The target is ribosomal RNA small subunit methyltransferase D from Gammaproteobacteria.

Target sequence: MPKAPQRSRPKNIKQAGNNKSDKNTGGTSQLRIIGGQWRSRKLQFTSAEGLRPTGDRIRETLFNWLAAEIPGAHCLDLFAGSGALGIEALSRGAASCDFVELNHEAAAQIRQHLSTLNAEHGQVFCQTAKTYLENSQKHYDIIFLDPPFNKEHIDEIKSVLNTLINKDGLIYLEHAKNEEISLPENWTAEKQKTTGEVVYSTWRITC

Starting binder sequence: MEELIELMKKLIKMFEEVDFENISKEEIRELFNLYNEVFNLYYKYKALYEKGEIDEDMSEYKKSKEKLKDYHEELIKAAEQ

Computed backbone of the complex, before any changes:
């Protein structure tokens, strides 16, 4: 089964992840690591049609923004999917990255990739983001919040995120251009860009 | 490999003894932690086997893996209740 929670996911994911040039005949696609110690490595993943990792250009822009923040950082990839963001962070010198992914097959693929890369500081948690956040006692410098998001999921987790983020930590947020997002007042926007129908942004968290 | 086998047996026994209808938050946390530890280790050994660095074929653990995945789905349901 592809990824993600039922009905609340598939239609929106299909729309966001459609790729005209790549027919999903075997469900196999590639993730390219852009920079860091594993740059140019290509990892294969299996996904349902309409589920795609964050594109190379968005990831390149994001990690240019984060260049000073990533080395030594403890990262959380909360809606990991293919693991593209967390793997890139580890490649660029993050001290650790935890990956949260509910879909068994997607979680297994991330685990396989981490083992293939000998990425000793990555761990995968196969559970919902809500359950992970409620049970975690860890603190993070950078948290990636990547679709599939909707307003309900953000509202459920945003107060808990404040308790898990370190002082002056960063949150990466990706959402649809026409999606209205209400964020806590202590989140201060630092970078934002719109590419096509996607808005991606970083937010500094003040205690 | 002995570490993986022992952890899988421990996890299966813990799941067999749990009452999912009355499971505590502490039990949920412990089961998720051990489940994730087992599967992170499983894929580490699977990668070593595929690289030719160990000889043990991971396919012999398929029945245990599927049983654990079934329990894990029950745990997810319990954690969301």
């Amino acid at each position: 089964m592809p990824k993600a929670p039922q009905r609340s996911r598939p239609k929106n994911i299909k729309q966001a992840g459609n790729n005209k040039s790549d027919k999903n005949t075997g469900g196999t696609s590639q993730l390219r690591i852009i920079g860091g110690q594993w740059r140019s490595r290509k990892l294969q993943f299996t996904s349902a049609e309409g589920l795609r990792p964050t594109g190379d250009r968005i990831r390149e822009t994001l990690f240019n923004w984060l260049a000073a923040e990533i080395p030594g950082a403890h990262c959380l990839d909360l809606f990991a999917g293919s693991g593209a963001l967390g793997i890139e962070a580890l490649s660029r010198g993050a001290a650790s990255c935890d990956f949260v992914e509910l879909n068994h097959e997607a979680a297994a693929q991330i685990r396989q990739h981490l083992s293939t890369l000998n990425a000793e500081h990555g761990q995968v948690f196969c559970q919902t983001a809500k359950t992970y956040l409620e049970n975690s006692q860890k603190h993070y410098d950078i948290i990636f919040l990547d679709p599939p998001f909707n307003k309900e999921h953000i509202d459920e987790i945003k107060s808990v995120l404040n308790t898990l983020i370190n002082k002056d930590g960063l949150i990466y947020l990706e959402h649809a251009k026409n999606e209205e997002i209400s964020l806590p007042e202590n989140w201060t926007a630092e970078k934002q860009k719109t590419t096509g129908e996607v808005v991606y942004s970083t937010w500094r968290i003040t205690c | 490999m002995e570490e993986l086998i022992e952890l899988m047996k421990k996890l299966i026994k813990m799941f067999e003894e749990v009452d999912f209808e009355n499971i505590s938050k502490e039990e949920i946390r412990e089961l998720f932690n051990l489940y994730n530890e087992v599967f992170n280790l499983y894929y580490k050994y699977k990668a070593l086997y595929e690289k030719g660095e160990i000889d043990e074929d991971m396919s012999e653990y398929k029945k245990s893996k599927e049983k654990l995945k079934d329990y894990h789905e029950e745990l997810i349901k319990a954690a969301e209740q």

All structures and outcomes are computed rather than measured, with each effect judged by comparing the scores of predicted interfaces.

Q: The starting binder is the first baseline. What does K44Y, in its helix 2, do?

A: The two designs are about level by the score, so the baseline stays. Binder residue 44 hydrogen-bonds to target S115 through its backbone, which tyrosine also does. Elsewhere, binder E73 stops packing against target H104.

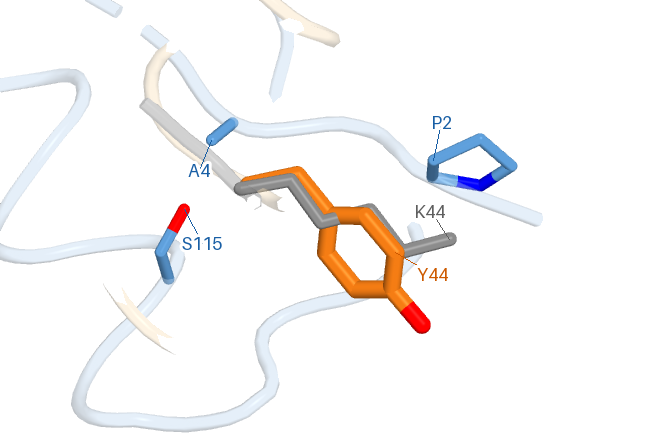
K44Y near target P2, A4 and S115, with the old side chain gray, the new one orange and target residues blue. In every panel, a dashed line is a polar contact in that particular model; the text follows the consensus of the predictions, so the two can differ.

Q: How does the binder fare with R29E/H72N, in helices 2 and 3 respectively?

A: It is inferior by the score. In the baseline, R29 rests against target N135, while H72 packs against target H104 and C126 and hydrogen-bonds to H104 and the C126 backbone. The variant cannot be placed reliably, and either edit could be responsible.

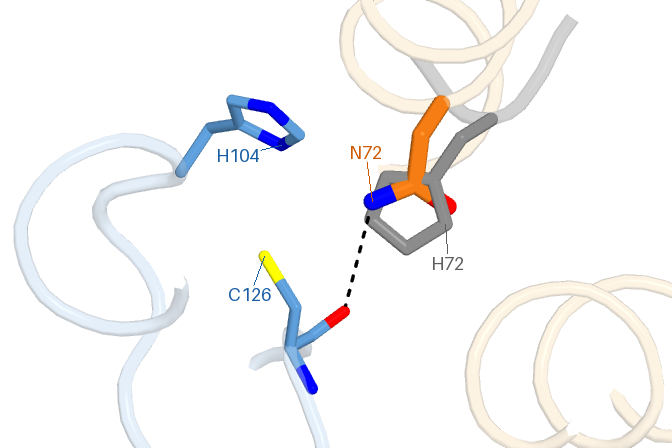
H72N with target H104 and C126.

Q: What comes of E50W/E80N?

A: By the score, this pair is inferior. Binder E50, in helix 2, hydrogen-bonds to target Q112, whereas E80, in helix 3, only grazes target T128. Losing the E50 bond is a plausible cause, but the edits come together and the new pose is uncertain.

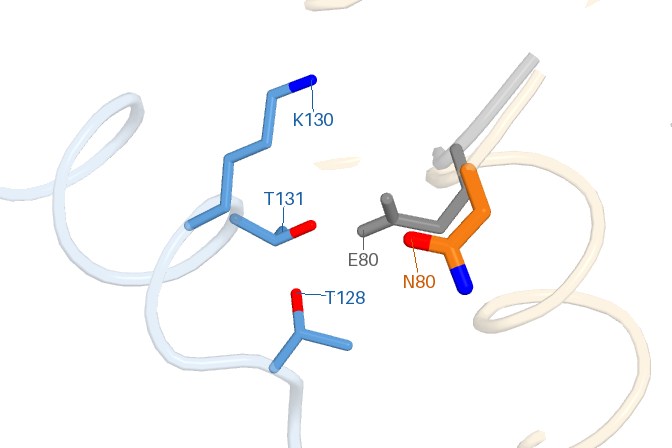
E80N with target T128, K130 and T131.

Q: How does K46T, in helix 2, compare with the baseline?

A: Threonine is inferior by the score. Binder K46 also hydrogen-bonds to target Q112. No dependable pose emerges for the variant, but threonine is probably too short to reach that partner.

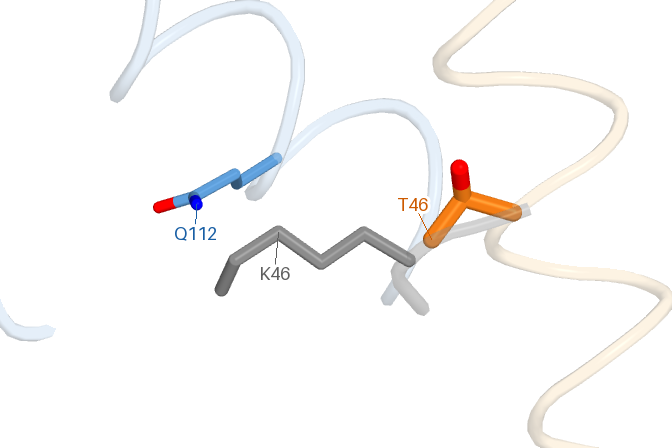
K46T with target Q112.

Q: This step replaces two phenylalanines in helix 2. What does F32N/F39D do?

A: The result is superior by the score and becomes the baseline. Binder F32 lies against target Q127 and T131, which N32 hardly reaches. D39 keeps the packing that F39 has with target R111 and adds a salt bridge. That charge pairing is the likelier benefit, though neither edit is tested alone.

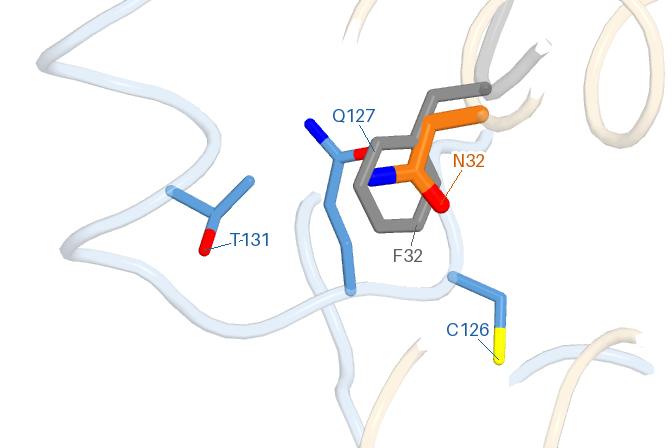
F32N with target C126, Q127 and T131.

Q: What follows from R29S/N36L, both in helix 2?

A: The design is far inferior by the score, with no trustworthy pose. Binder N36 packs against target F125 and hydrogen-bonds to target R111, Q127 and the C126 backbone. A leucine side chain cannot form such bonds, which may explain the drop, although removing R29 from beside target N135 could contribute.

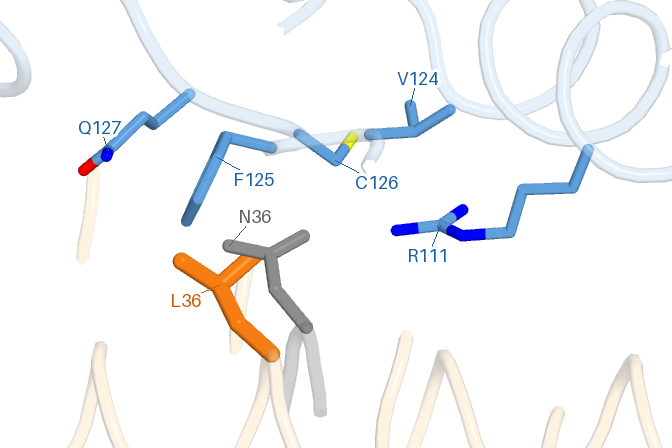
N36L with target R111, V124, F125, C126 and Q127.

Q: What about H72D/E80D, in helix 3?

A: This step is far inferior by the score. The variant's placement is unresolved, but aspartate seems a poor substitute for the binder histidine that both packs and hydrogen-bonds at target H104 and C126. E80 has little contact to lose, though its edit cannot be ruled out.

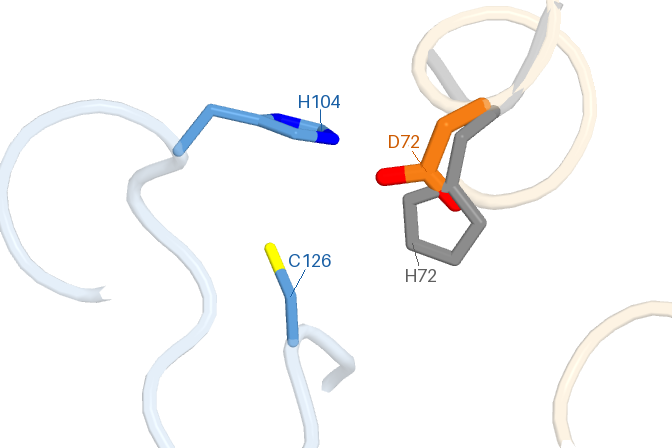
H72D, with the variant laid onto the earlier pose, beside target H104 and C126.

Q: What does N40D, in helix 2, do alone?

A: It leaves the design far inferior by the score and without a reliable pose. Binder N40 packs against target R111 and hydrogen-bonds to it and to the target V124 backbone. Aspartate lacks the amide's hydrogen-bond donor and adds a negative charge beside binder D39, either of which might be costly.

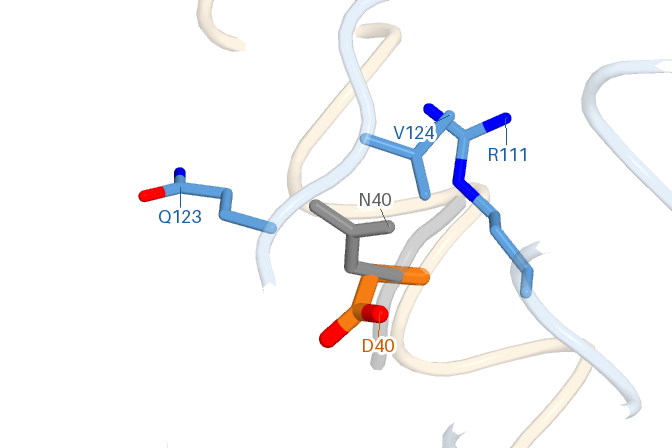
N40D with target R111, Q123 and V124.

Q: And the combination R29K/N40D?

A: It too is far inferior by the score, and its pose is again uncertain. Lysine preserves the positive charge near target N135, and the previous step suggests that losing the amide at binder position 40 is enough to explain the result.

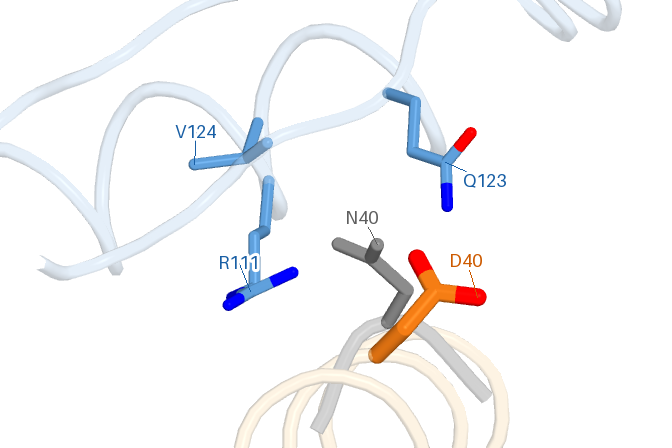
The N40D edit of this pair, with target R111, Q123 and V124.

Q: How does N40Q fare?

A: Glutamine is superior by the score and is carried forward. Binder Q40 gives up the contacts with target R111, keeps the bond to the V124 backbone, and adds a bond to the G122 backbone and packing against Q123. The longer amide appears to reach this target strand more effectively.

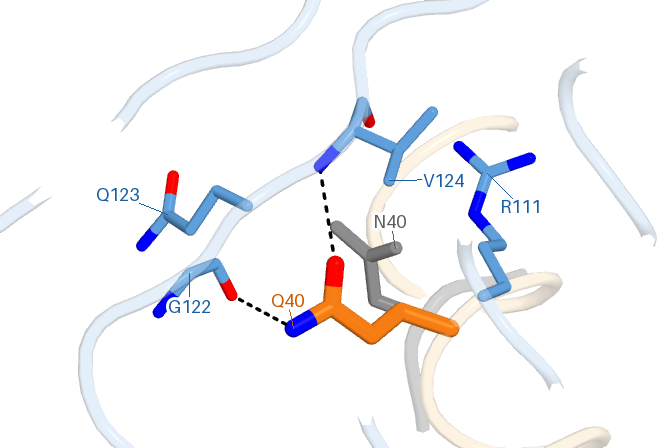
N40Q with target R111, G122, Q123 and V124.

Q: What is the effect of K69Y/K77D, in helix 3?

A: The pair is inferior by the score. Binder Y69 still lies against target H104 but loses the lysine's salt bridge to target E105, a likely cost. Position 77 has no lasting target contact before or after. The bonds from binder Q40 to target V124 and from the binder K44 backbone to target S115 also disappear.

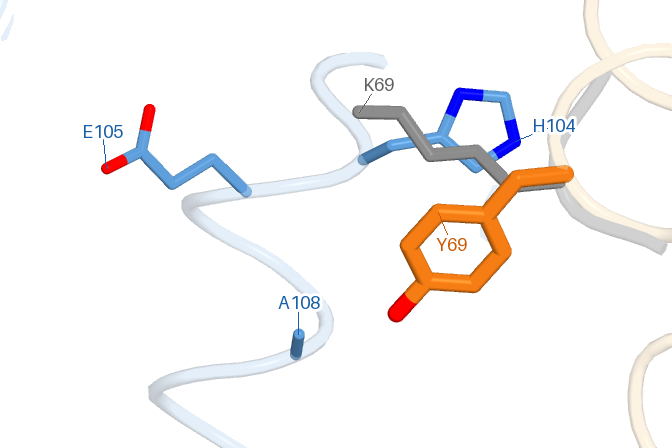
K69Y with target H104, E105 and A108.

Q: Where does I76Y, in helix 3, leave the design?

A: It is far inferior by the score. Binder I76 packs against target L102, and tyrosine retains that contact while also reaching target T128. The contacts do not explain the drop.

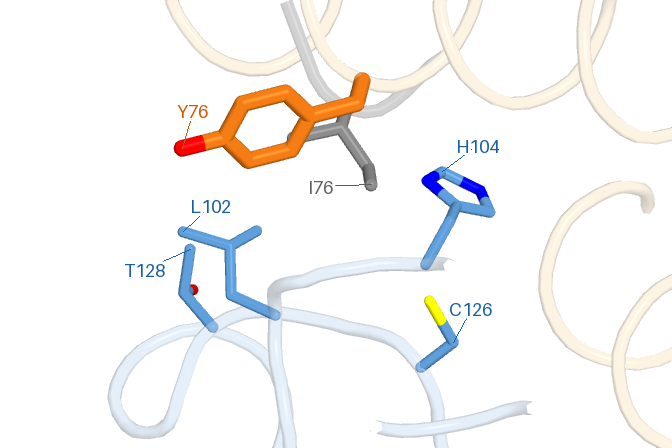
I76Y with target L102, H104, C126 and T128.

Q: What happens with N32F/Q40D?

A: By the score, the variant is inferior. Binder F32 regains its packing against target Q127 and T131, but D40 loses hold of the target strand from G122 to V124 and only brushes R111. Binder Y35 also loses its packing against target H104, and K69 its salt bridge to E105. The missing amide is again a reasonable suspect.

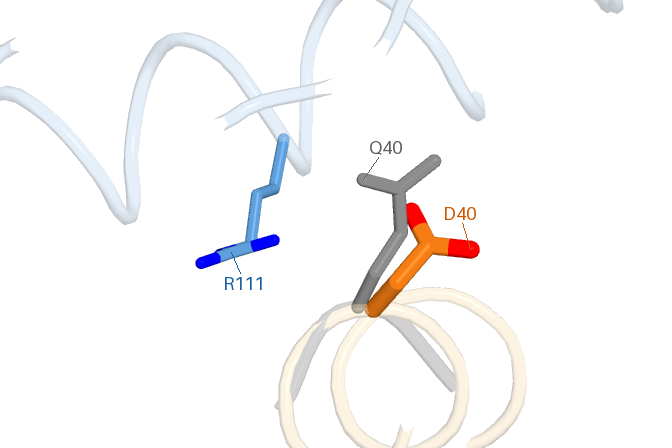
Q40D, with the old binder laid onto the new pose, beside target R111.

Q: What does A47V, in helix 2, bring?

A: Valine is superior by the score and joins the baseline. Like alanine it sits against target S115, perhaps filling the space more fully. Meanwhile binder Q40 gains a hydrogen bond to target R111 and the binder Y43 backbone loses its bond to S115, so the cause may be indirect.

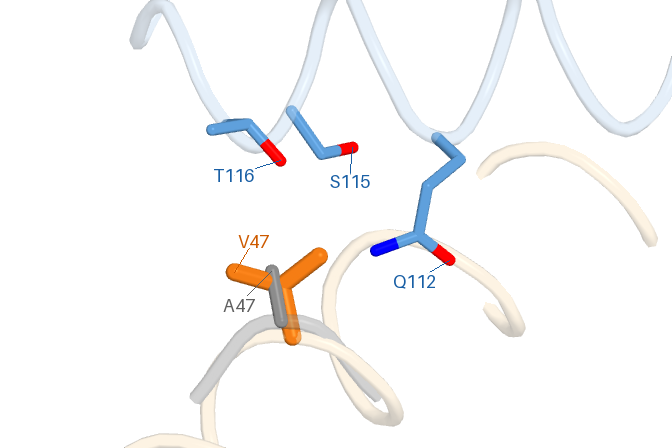
A47V with target Q112, S115 and T116.

Q: How does R29H/E73K compare?

A: This pair is superior by the score, and both edits are kept. Binder H29 packs against target N135 as arginine does, while K73, in helix 3, settles against target H104, which E73 only skims. The closer contact may help, but the credit cannot be assigned to either edit.

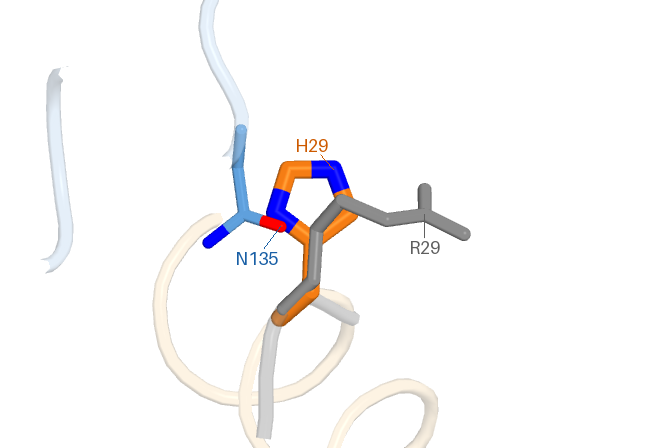
R29H with target N135.

Q: What is the outcome of E50M?

A: Methionine is inferior by the score. The hydrogen bond from binder E50 to target Q112 gives way to a glancing contact, suggesting that this site needs a good hydrogen-bond acceptor.

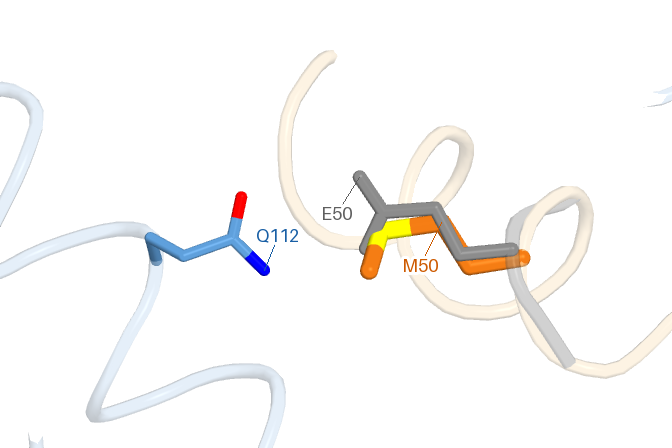
E50M, with the old binder laid onto the new pose, beside target Q112.

Q: What results from H29K/Y35F, both in helix 2?

A: The step is inferior by the score. Binder residue 29 still packs against target N135, and residue 35 remains at the fringe of target H104, R111 and C126. These contacts offer no clear reason for the decline.

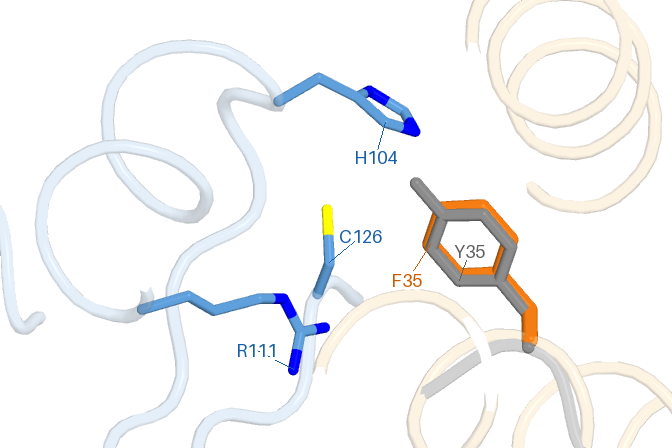
Y35F with target H104, R111 and C126.

Q: How does the design respond to Q40D/E50Q?

A: It is far inferior by the score and cannot be positioned with confidence. Binder Q50 could in principle still bond to target Q112, whereas D40 lacks the donor that Q40 probably offers the backbone of target G122 and V124. That fits the other D40 variants, although E50Q is not tested alone.

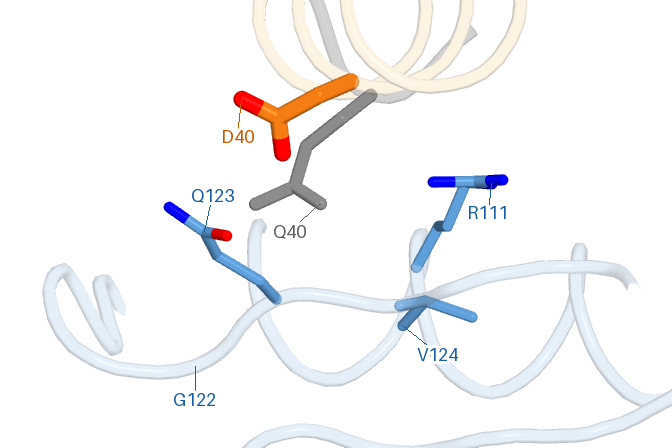
Q40D, with the variant laid onto the earlier pose, beside target R111, G122, Q123 and V124.

The best design overall carries R29H/F32N/F39D/N40Q/A47V/E73K. It is far superior to the start by the score, and its interface is predicted with confidence.

Final binder sequence: MEELIELMKKLIKMFEEVDFENISKEEIHELNNLYNEVDQLYYKYKVLYEKGEIDEDMSEYKKSKEKLKDYHKELIKAAEQ

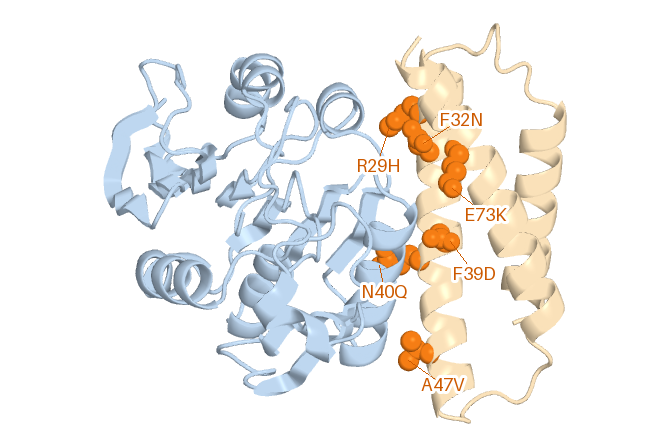
The whole final complex, with the target pale blue, the binder pale orange and side chains that differ from the start as orange spheres.

The predictions favor a largely polar face on binder helix 2. It has amides at N36 and Q40 to hydrogen-bond with the target strand from G122 to C126, an acid at D39 for target R111, and long polar side chains at K46 and E50 for target Q112. Packing comes from binder V47 against target S115, Y43 against A108, R111 and Q112, and H29 against N135.

On helix 3, they favor histidine at 72 for target H104 and C126, lysines at 69 and 73 against H104, with K69 also pairing with target E105, and isoleucine at 76 against target L102. Support for binder positions 29, 32, 36, 39, 69, 72 and 73 comes only from paired edits, and Y43 is never varied. The predictions most clearly disfavor aspartate at 40 and tyrosine at 76, followed by threonine at 46 and methionine at 50.